The target is a nuclear transport factor 2 family protein from Actinomadura, and the sequence used here may be just one domain of it. The site is mostly a surface of beta strands, where hydrophobic side chains lie among histidines and acidic residues, with a short loop at one edge.

The target sequence is: MTADNKSIVQRALAELLQTGSVDALEPLLSDDFLHHRPDSTSKTKAEWLAAVQSALTPLAGMQVEIEHLLADGDHVVMHSRRRLPDGGPETAVIDIWRIDGGLIAECWETIEPAAQAAANLTWWEPVR

We start from this 88-residue minibinder: SDLSGMSREELEALLAEKEEEAIQYARAILANFRRLRELQRELESSSGDDREELEKEIEVTEGRIQFYFELFVETAKQIRAIEERLQQ

Co-folded model of the target and the binder:
């Protein structure tokens, strides 16, 4: 079951990158899928697919390397590094995916606060 | 101890330990995301008297997400080093 969950996430990413279209991604998501970021934004399935589709053109040629893929029950933790084709900063990303009934039901995404990412997110505090 | 002195069995045990640590940090990230969502719902329904305190708690919770993100990444570097050693 947990190995199947990692494969579901890997397939979703591979189909998106290979096809450049959310069409193959859509059936892998549950109908009530939600995508969360720390800046308190949450997107429904339709909103998230639209955002991903809109991003595919300006991010064409983006390099994605999965550093680690870890299973934890119904959750899959994906640690990746991403680099834009125009030589922008390499960014670490952690996505926590929840799988339910063989479909991706939820995602929580944290993006490394490089200078540009920090400008978009005000979500850290000094460690005590 | 350094990785160069470790047997394959020792490296595999250390790998399992570090993967569990990374999972614990991911669980902490998730817990703080859930807390953040609760606080945001409270903020939307609050009247003016409590909003400043809720905004502070939101900032603290966002900072905890960043804190555990950084711990995860540091642990992930250790996992990568172990995995590279195991493939030699």
């Amino acid at each position: 079951m947990t190995a199947d969950n990692k494969s579901i996430v890997q397939r979703a990413l591979a189909e998106l990158l290979q096809t450049g279209s959310v069409d193959a991604l859509e059936p892998l998501l549950s109908d009530d899928f939600l995508h969360h970021r720390p800046d308190s934004t949450s997107k429904t399935k339709a909103e998230w697919l639209a955002a991903v589709q809109s991003a595919l053109t300006p991010l064409a040629g983006m390099q994605v390397e999965i550093e680690h893929l870890l299973a934890d029950g119904d959750h899959v933790v994906m640690h990746s590094r991403r680099r834009l084709p125009d030589g922008g900063p390499e960014t670490a990303v952690i996505d926590i995916w929840r799988i339910d009934g063989g479909l991706i039901a939820e995602c929580w995404e944290t993006i490394e606060p490089a200078a540009q990412a920090a400008a978009n997110l005000t979500w850290w505090e000094p460690v005590r | 101890s350094d990785l160069s002195g470790m047997s394959r069995e020792e490296l595999e045990a250390l790998l399992a330990e570090k993967e569990e640590e990374a999972i614990q940090y991911a669980r902490a990230i998730l817990a703080n995301f859930r807390r953040l969502r609760e606080l945001q719902r409270e903020l939307e329904s609050s009247s003016g008297d409590d909003r400043e305190e809720l905004e502070k708690e939101i900032e603290v919770t966002e900072g905890r997400i960043q804190f555990y993100f950084e711990l995860f990444v540091e642990t992930a570097k250790q996992i990568r080093a172990i995995e590279e050693r195991l493939q030699q």

All the structures and binding outcomes that follow are computed predictions, and none has been measured.

The binder lays two helices across the site. On helix 1, E19 and I23 rest against the target's L70, A26 against its V77, I29 against its I96, and L30 against its H75 and W108. Binder F33 lies among target H36, R37, P38 and W108, while binder R27 and R37 form salt bridges with target D72 and E106. From helix 2, F69 and F72 cover the strands around the target's I94, I79 meets its H68, and R80 pairs with its E67. Every substitution is made in the binder, and each step is compared with the baseline, the best design up to that point.

Our first step is R27->D/F33->S/R37->K, and the model finds this variant far less likely to bind. It cannot be placed reliably on the target, so we have only the old contacts to reason from. Aspartate puts a negative charge where R27 paired with the target's D72. Serine removes the ring that lay against target P38 and W108, and lysine keeps the charge that met E106 but shortens its reach. Any of these could contribute, and we keep the starting design.

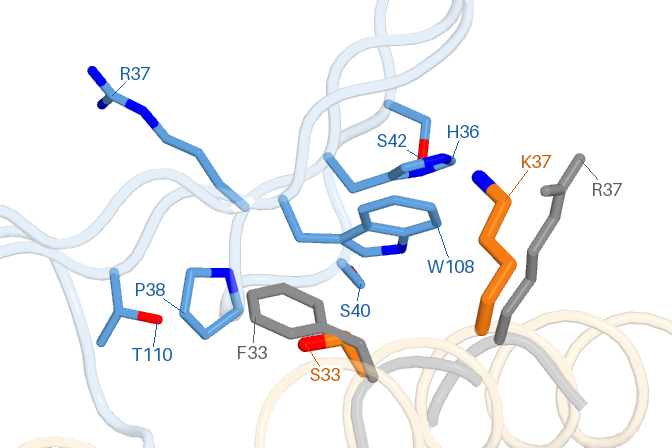
F33->S and R37->K laid onto the earlier pose near target H36, P38 and W108, with old side chains gray, new ones orange and target residues blue. Only one of the repeated predictions is pictured each time, with dashes for its possible hydrogen bonds; the text follows the consensus of the predictions, so the two can differ.

With I29->V/F33->H/F72->Q, the modelled interface deteriorates. V29 still reaches the target's I96, but H33 retains only W108 from the phenylalanine's partners. On helix 2, F72 touched target L70, V77, H79 and I94, whereas Q72 touches just I94. Binder L36 and I65 also leave the target's P38, although V73 and A76 find new contacts on the strands. Trading two hydrophobic rings for more polar groups probably costs buried surface, but we cannot apportion the loss. The baseline stays.

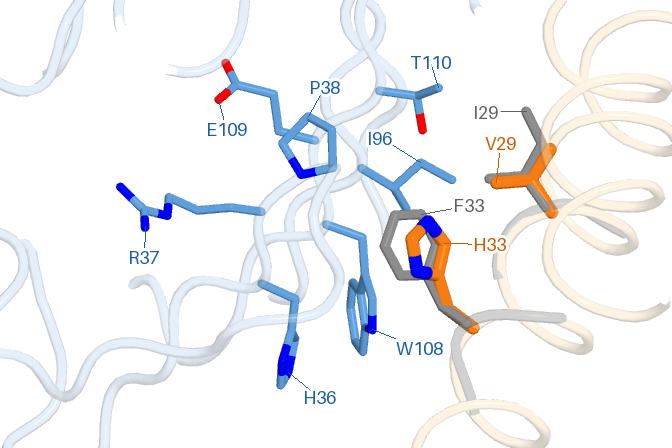
F33->H and I29->V, with target H36, P38, I96 and W108.

Next comes G63->N, which leaves the modelled interface about as good as before. This helix 2 position makes no lasting contact with the target as either glycine or asparagine, so there is presumably little to gain or lose. We keep the glycine.

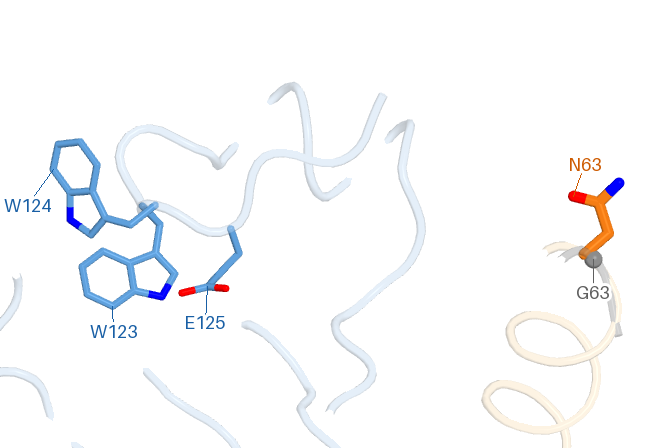
G63->N, with target W123, W124 and E125.

After L30->F, the binder is far less likely to bind, by the model. The leucine on helix 1 sat against the target's H75 and W108, and with phenylalanine no dependable binding arrangement emerges. Both side chains are hydrophobic, so the likely trouble is shape: a broad, rigid ring may not fit where leucine does. L30 remains.

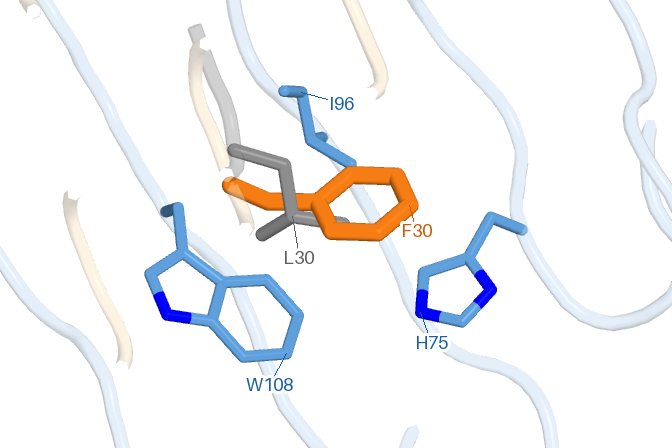
L30->F, with target H75, I96 and W108.

Now we try E19->Q, and the modelled interface deteriorates sharply. The glutamate on helix 1 leaned on the target's L70, while the glutamine has no stable partner. The binder shifts its position, and its I65 loses target P38. The contacts do not explain why removing a charge beside a leucine should matter so much. We retain E19.

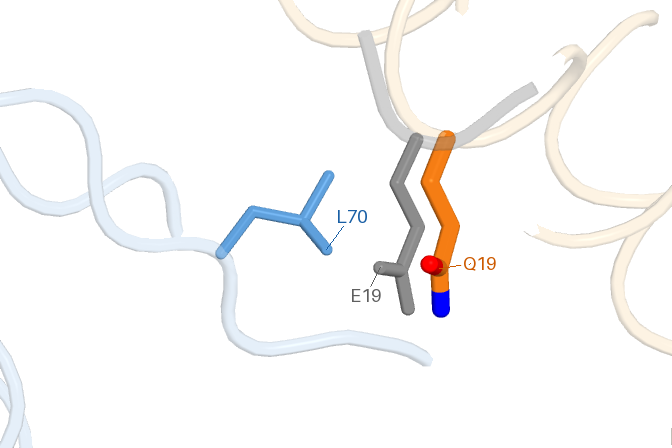
E19->Q, with target L70.

The step E19->R/F33->M/E62->D makes binding much less likely in the model, which offers no trustworthy placement for the variant. Arginine reverses the charge beside the target's L70. Methionine puts a flexible chain in place of the ring near target P38 and W108, and aspartate shortens a helix 2 residue that only grazed P38 and D39. Position 19 has already proved sensitive on its own, so we cannot pin this result on the lost ring. None of these is kept.

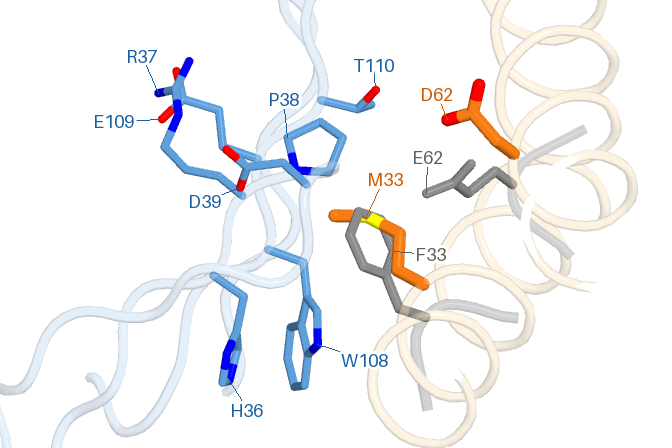
F33->M and E62->D, with target H36, P38, D39 and W108.

With I79->P, the design is less likely to bind, by the model. The isoleucine touched the target's H68, and proline gives up that contact. Proline also lacks the backbone NH needed for helical hydrogen bonding, so it may disturb this end of helix 2. The baseline is unchanged.

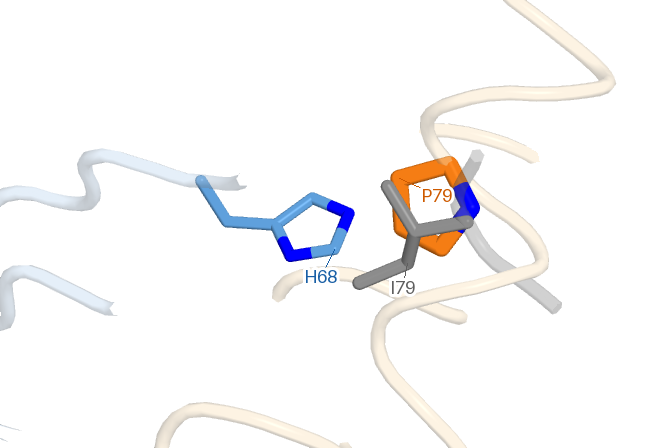
I79->P, with target H68.

For I23->R/L30->N/Q40->F, the modelled interface deteriorates severely, and the binder's position becomes uncertain. All three sit on helix 1. Arginine replaces a compact hydrophobic group against target L70 and D72, asparagine brings a polar amide to H75 and W108, and phenylalanine adds bulk where the glutamine met the target's S40. Burying an amide without partners is a plausible cost, though this step cannot isolate it. We drop all three.

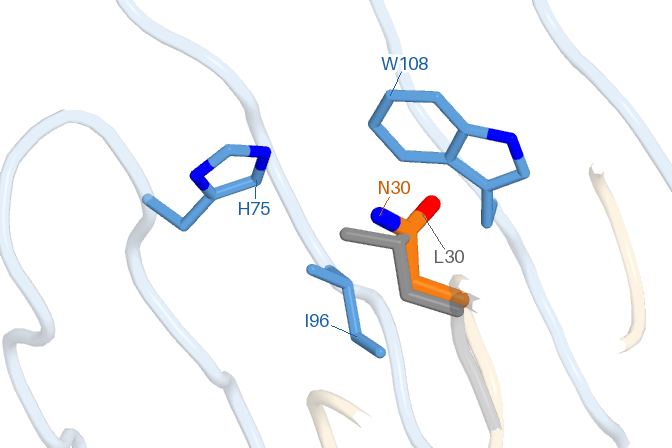
L30->N laid onto the earlier pose, with target H75, I96 and W108.

Then we make F69->T, and the modelled interface improves. On helix 2, the phenylalanine spread over target A92, I94, T110 and E112. Threonine gives up the first two, stays against T110 and E112, and forms a hydrogen bond to T110. Binder I29 and F33 now reach T110 as well, and L36 gains the target's S40, while I65 loses P38. The smaller side chain may let helix 1 settle closer, with its hydroxyl suiting the polar neighbor. This design becomes the baseline.

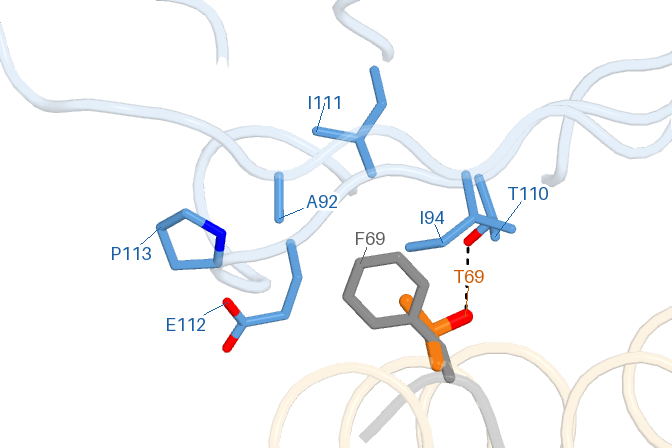
F69->T, with target A92, I94, T110 and E112.

The substitution Q24->H leaves the design about as likely to bind, by the model. Neither side chain at this helix 1 position holds on to the target. Binder F72 picks up a contact with target L70 without any clear benefit, and Q24 stays.

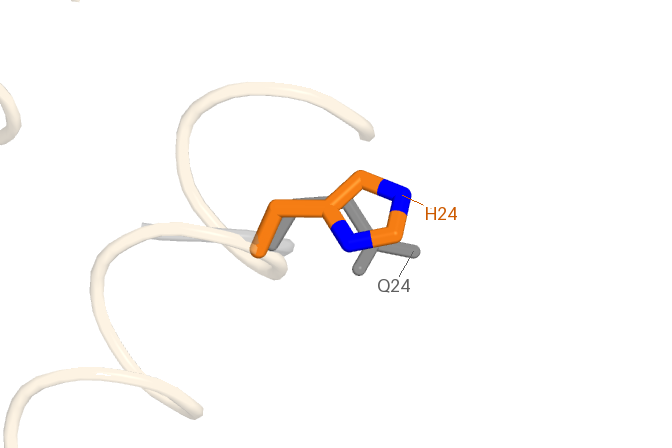
Q24->H, with no target residue close enough to be drawn.

With L30->I/E62->Q/T69->F, the modelled interface holds roughly level. I30 keeps target H75 and W108 and adds I96. Q62 makes a hydrogen bond to the backbone of the target's P38, which the glutamate only brushed. The restored F69 covers the strands around A92 and I94 but loses the hydrogen bond to T110, and binder I29 and F33 leave T110 too. Since phenylalanine did less well than threonine before, the other substitutions may be compensating. The T69 design remains the baseline.

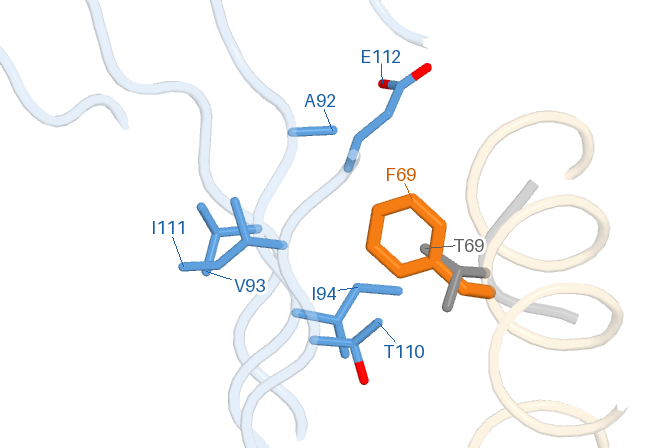
T69->F, with target A92, V93, I94, T110 and E112.

The step E62->Q/E70->D/I79->M makes the design more likely to bind, by the model. All three are on helix 2. Q62 again bonds to the backbone of target P38, and its neutral amide can donate a hydrogen bond where a carboxylate cannot. It also removes a negative charge near the target's D39. Binder D70 no longer presses against target E112 as the glutamate did, although their like charges remain close. M79 keeps the contact with the target's H68, binder E83 gains a hydrogen bond to that histidine, and F72 regains target L70. No single substitution can take the credit, and all three enter the new baseline.

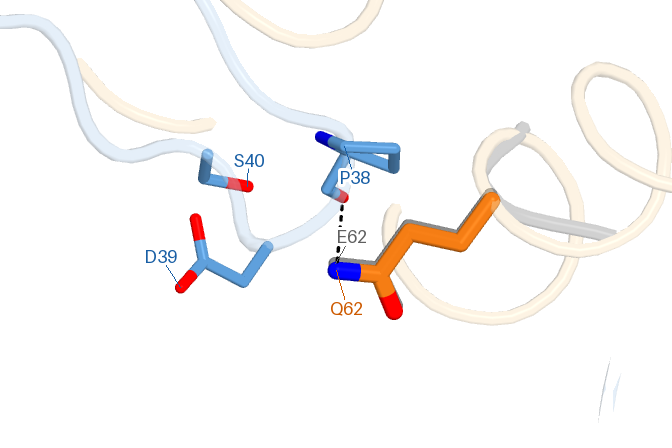
E62->Q, with target P38, D39 and S40.

From there, R27->S/T69->A/V73->L brings no appreciable change to the modelled interface. S27 loses the salt bridge and hardly reaches the target's D72, while A69 loses the hydrogen bond to T110. Position 73 on helix 2 moves from target E112 to H79, A92 and I94. That added hydrophobic contact might offset the losses, or the two polar interactions may simply be worth little. In this combination neither is essential, but we keep the baseline.

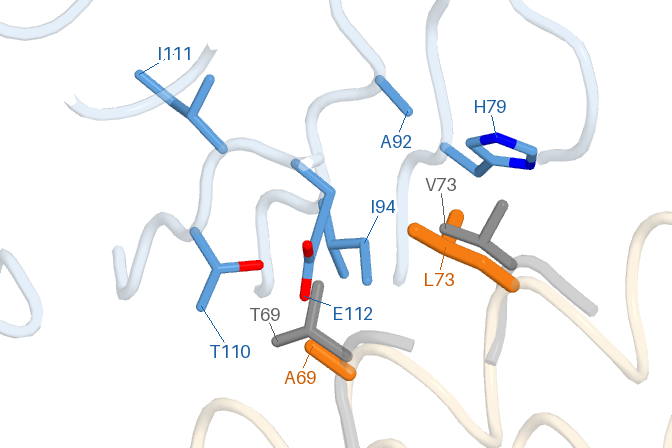
V73->L and T69->A, with target H79, A92, I94, T110 and E112.

With I29->T/L30->P/A76->L, binding becomes far less likely in the model. T29 keeps the target's I96 but loses T110, and P30 trades H75 for I96 while still touching W108. L76, on helix 2, makes fuller contact with target H68 and H79 than alanine did. Yet binder F72 loses H79, M79 loses H68, and I23 loses target L70. Proline may distort helix 1, and the larger leucine may displace its neighbors, but the effects cannot be separated. Nothing is carried forward.

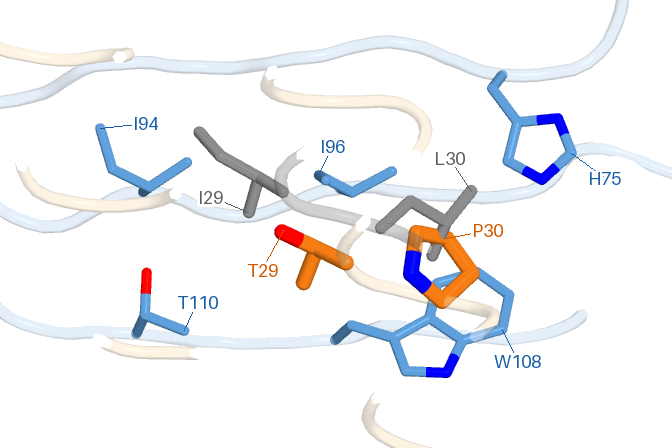
L30->P and I29->T, with target H75, I96, W108 and T110.

On its own, V73->L leaves the predicted chance of binding much the same. Again the leucine reaches target H79, A92 and I94, where valine touched E112. So extra hydrophobic contact here is no clear gain, which weakens the idea that it made up for the lost polar interactions earlier. V73 stays.

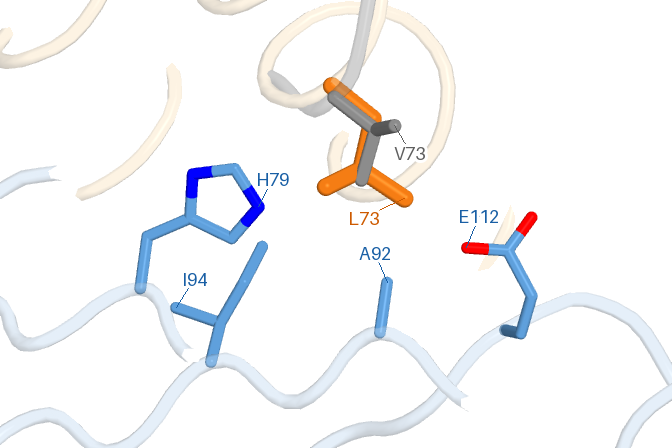
V73->L, with target H79, A92, I94 and E112.

Back on helix 1, I23->T makes little difference to the modelled interface. Threonine stays against the target's D72 and lets go of L70. It is branched like isoleucine, and a small polar group seems acceptable beside an aspartate. We keep I23.

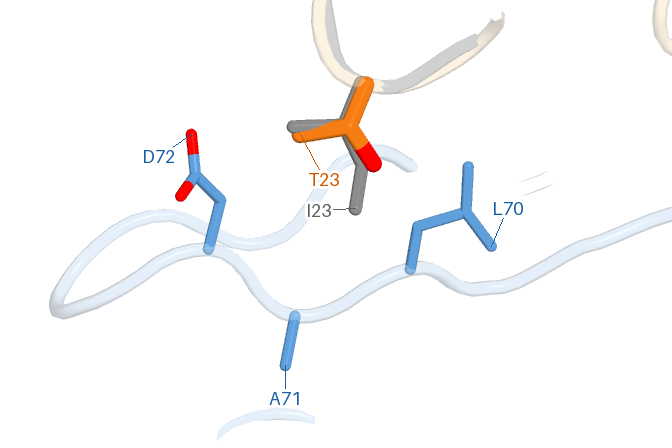
I23->T, with target L70, A71 and D72.

After T69->N, the design is neither more nor less likely to bind, by the model. Asparagine hydrogen bonds to both T110 and E112 on the target, where threonine bonded to T110 alone. Meanwhile, binder I29 loses T110 and V73 loses E112. The added bond may be balanced by looser contact nearby, and T69 remains.

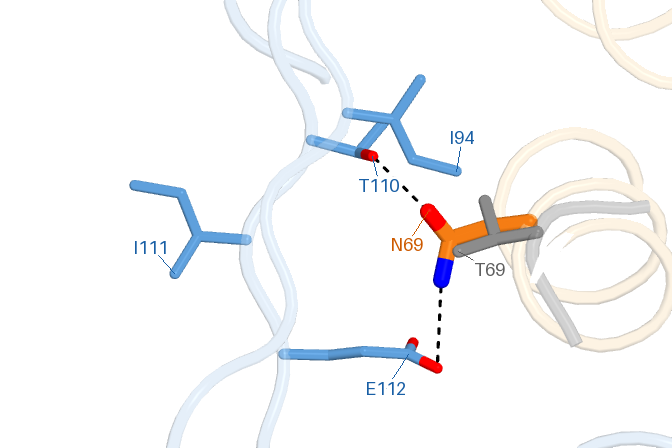
T69->N, with target I94, T110 and E112.

With L30->V/Q66->A/T69->S, the modelled interface is again essentially unchanged in quality. V30 holds the target's W108 and exchanges H75 for I96. Position 66 on helix 2 only skims the target before and after, and S69 preserves the hydrogen bond to T110. Binder R34 gains target W108 and Q40 bonds to target S40, while I29 loses T110. These smaller side chains appear tolerated together, but they do not displace the baseline.

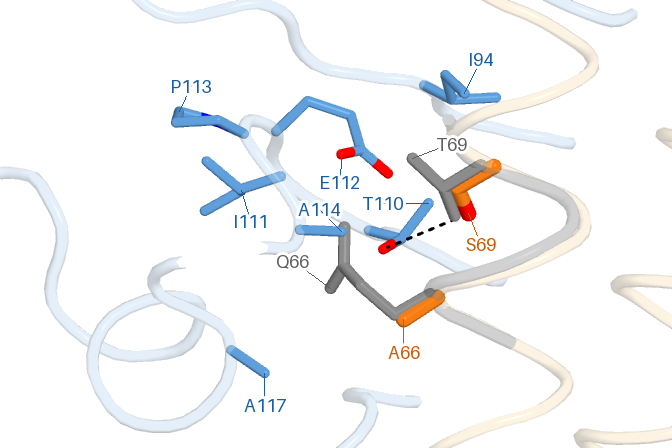
T69->S and Q66->A, with target T110, I111, E112 and A114.

The best design overall therefore carries E62->Q/F69->T/E70->D/I79->M. By the model, it is far more likely to bind than the starting design, and its interface is predicted with confidence.

Its sequence is: SDLSGMSREELEALLAEKEEEAIQYARAILANFRRLRELQRELESSSGDDREELEKEIEVTQGRIQFYTDLFVETAKQMRAIEERLQQ

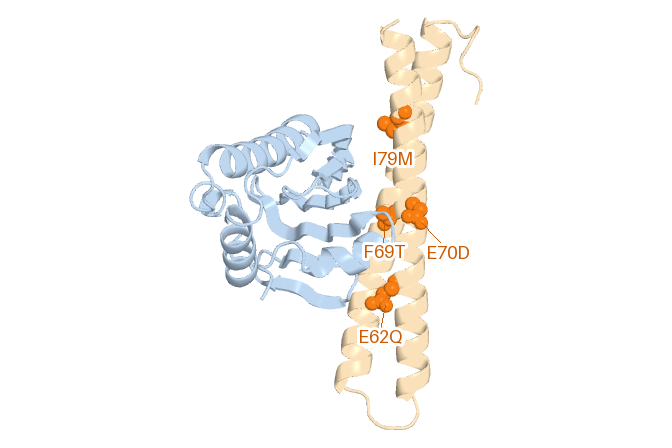
The whole final complex, with the target pale blue, the binder pale orange and the side chains that differ from the start as orange spheres.

So what does this target want from a binder? The predictions favor a hydrophobic face across its strands, with binder A26 on V77, I29 on I96 and T110, F33 between P38 and W108, and F72 over L70, V77, H79 and I94. Every variant that replaced either ring fared worse, though always alongside other substitutions. Binder position 30 suits an aliphatic side chain against the target's W108: leucine, or isoleucine or valine in the combinations tried.

Around that face, the predictions favor a small side chain at binder position 69. Threonine beats phenylalanine there, asparagine does about as well as threonine, and serine and alanine pass in combination, so the hydrogen bond to target T110 appears optional. They also favor binder Q62 by the target's P38 backbone, D70 and M79 as a set, with M79 against target H68. Binder positions 23, 24, 63 and 73 accept the alternatives tried singly, and R27 can give up its salt bridge in at least one setting. What the predictions argue against is replacing binder E19, even with glutamine, putting a bulky ring at position 30, or placing proline in the helices that meet the target.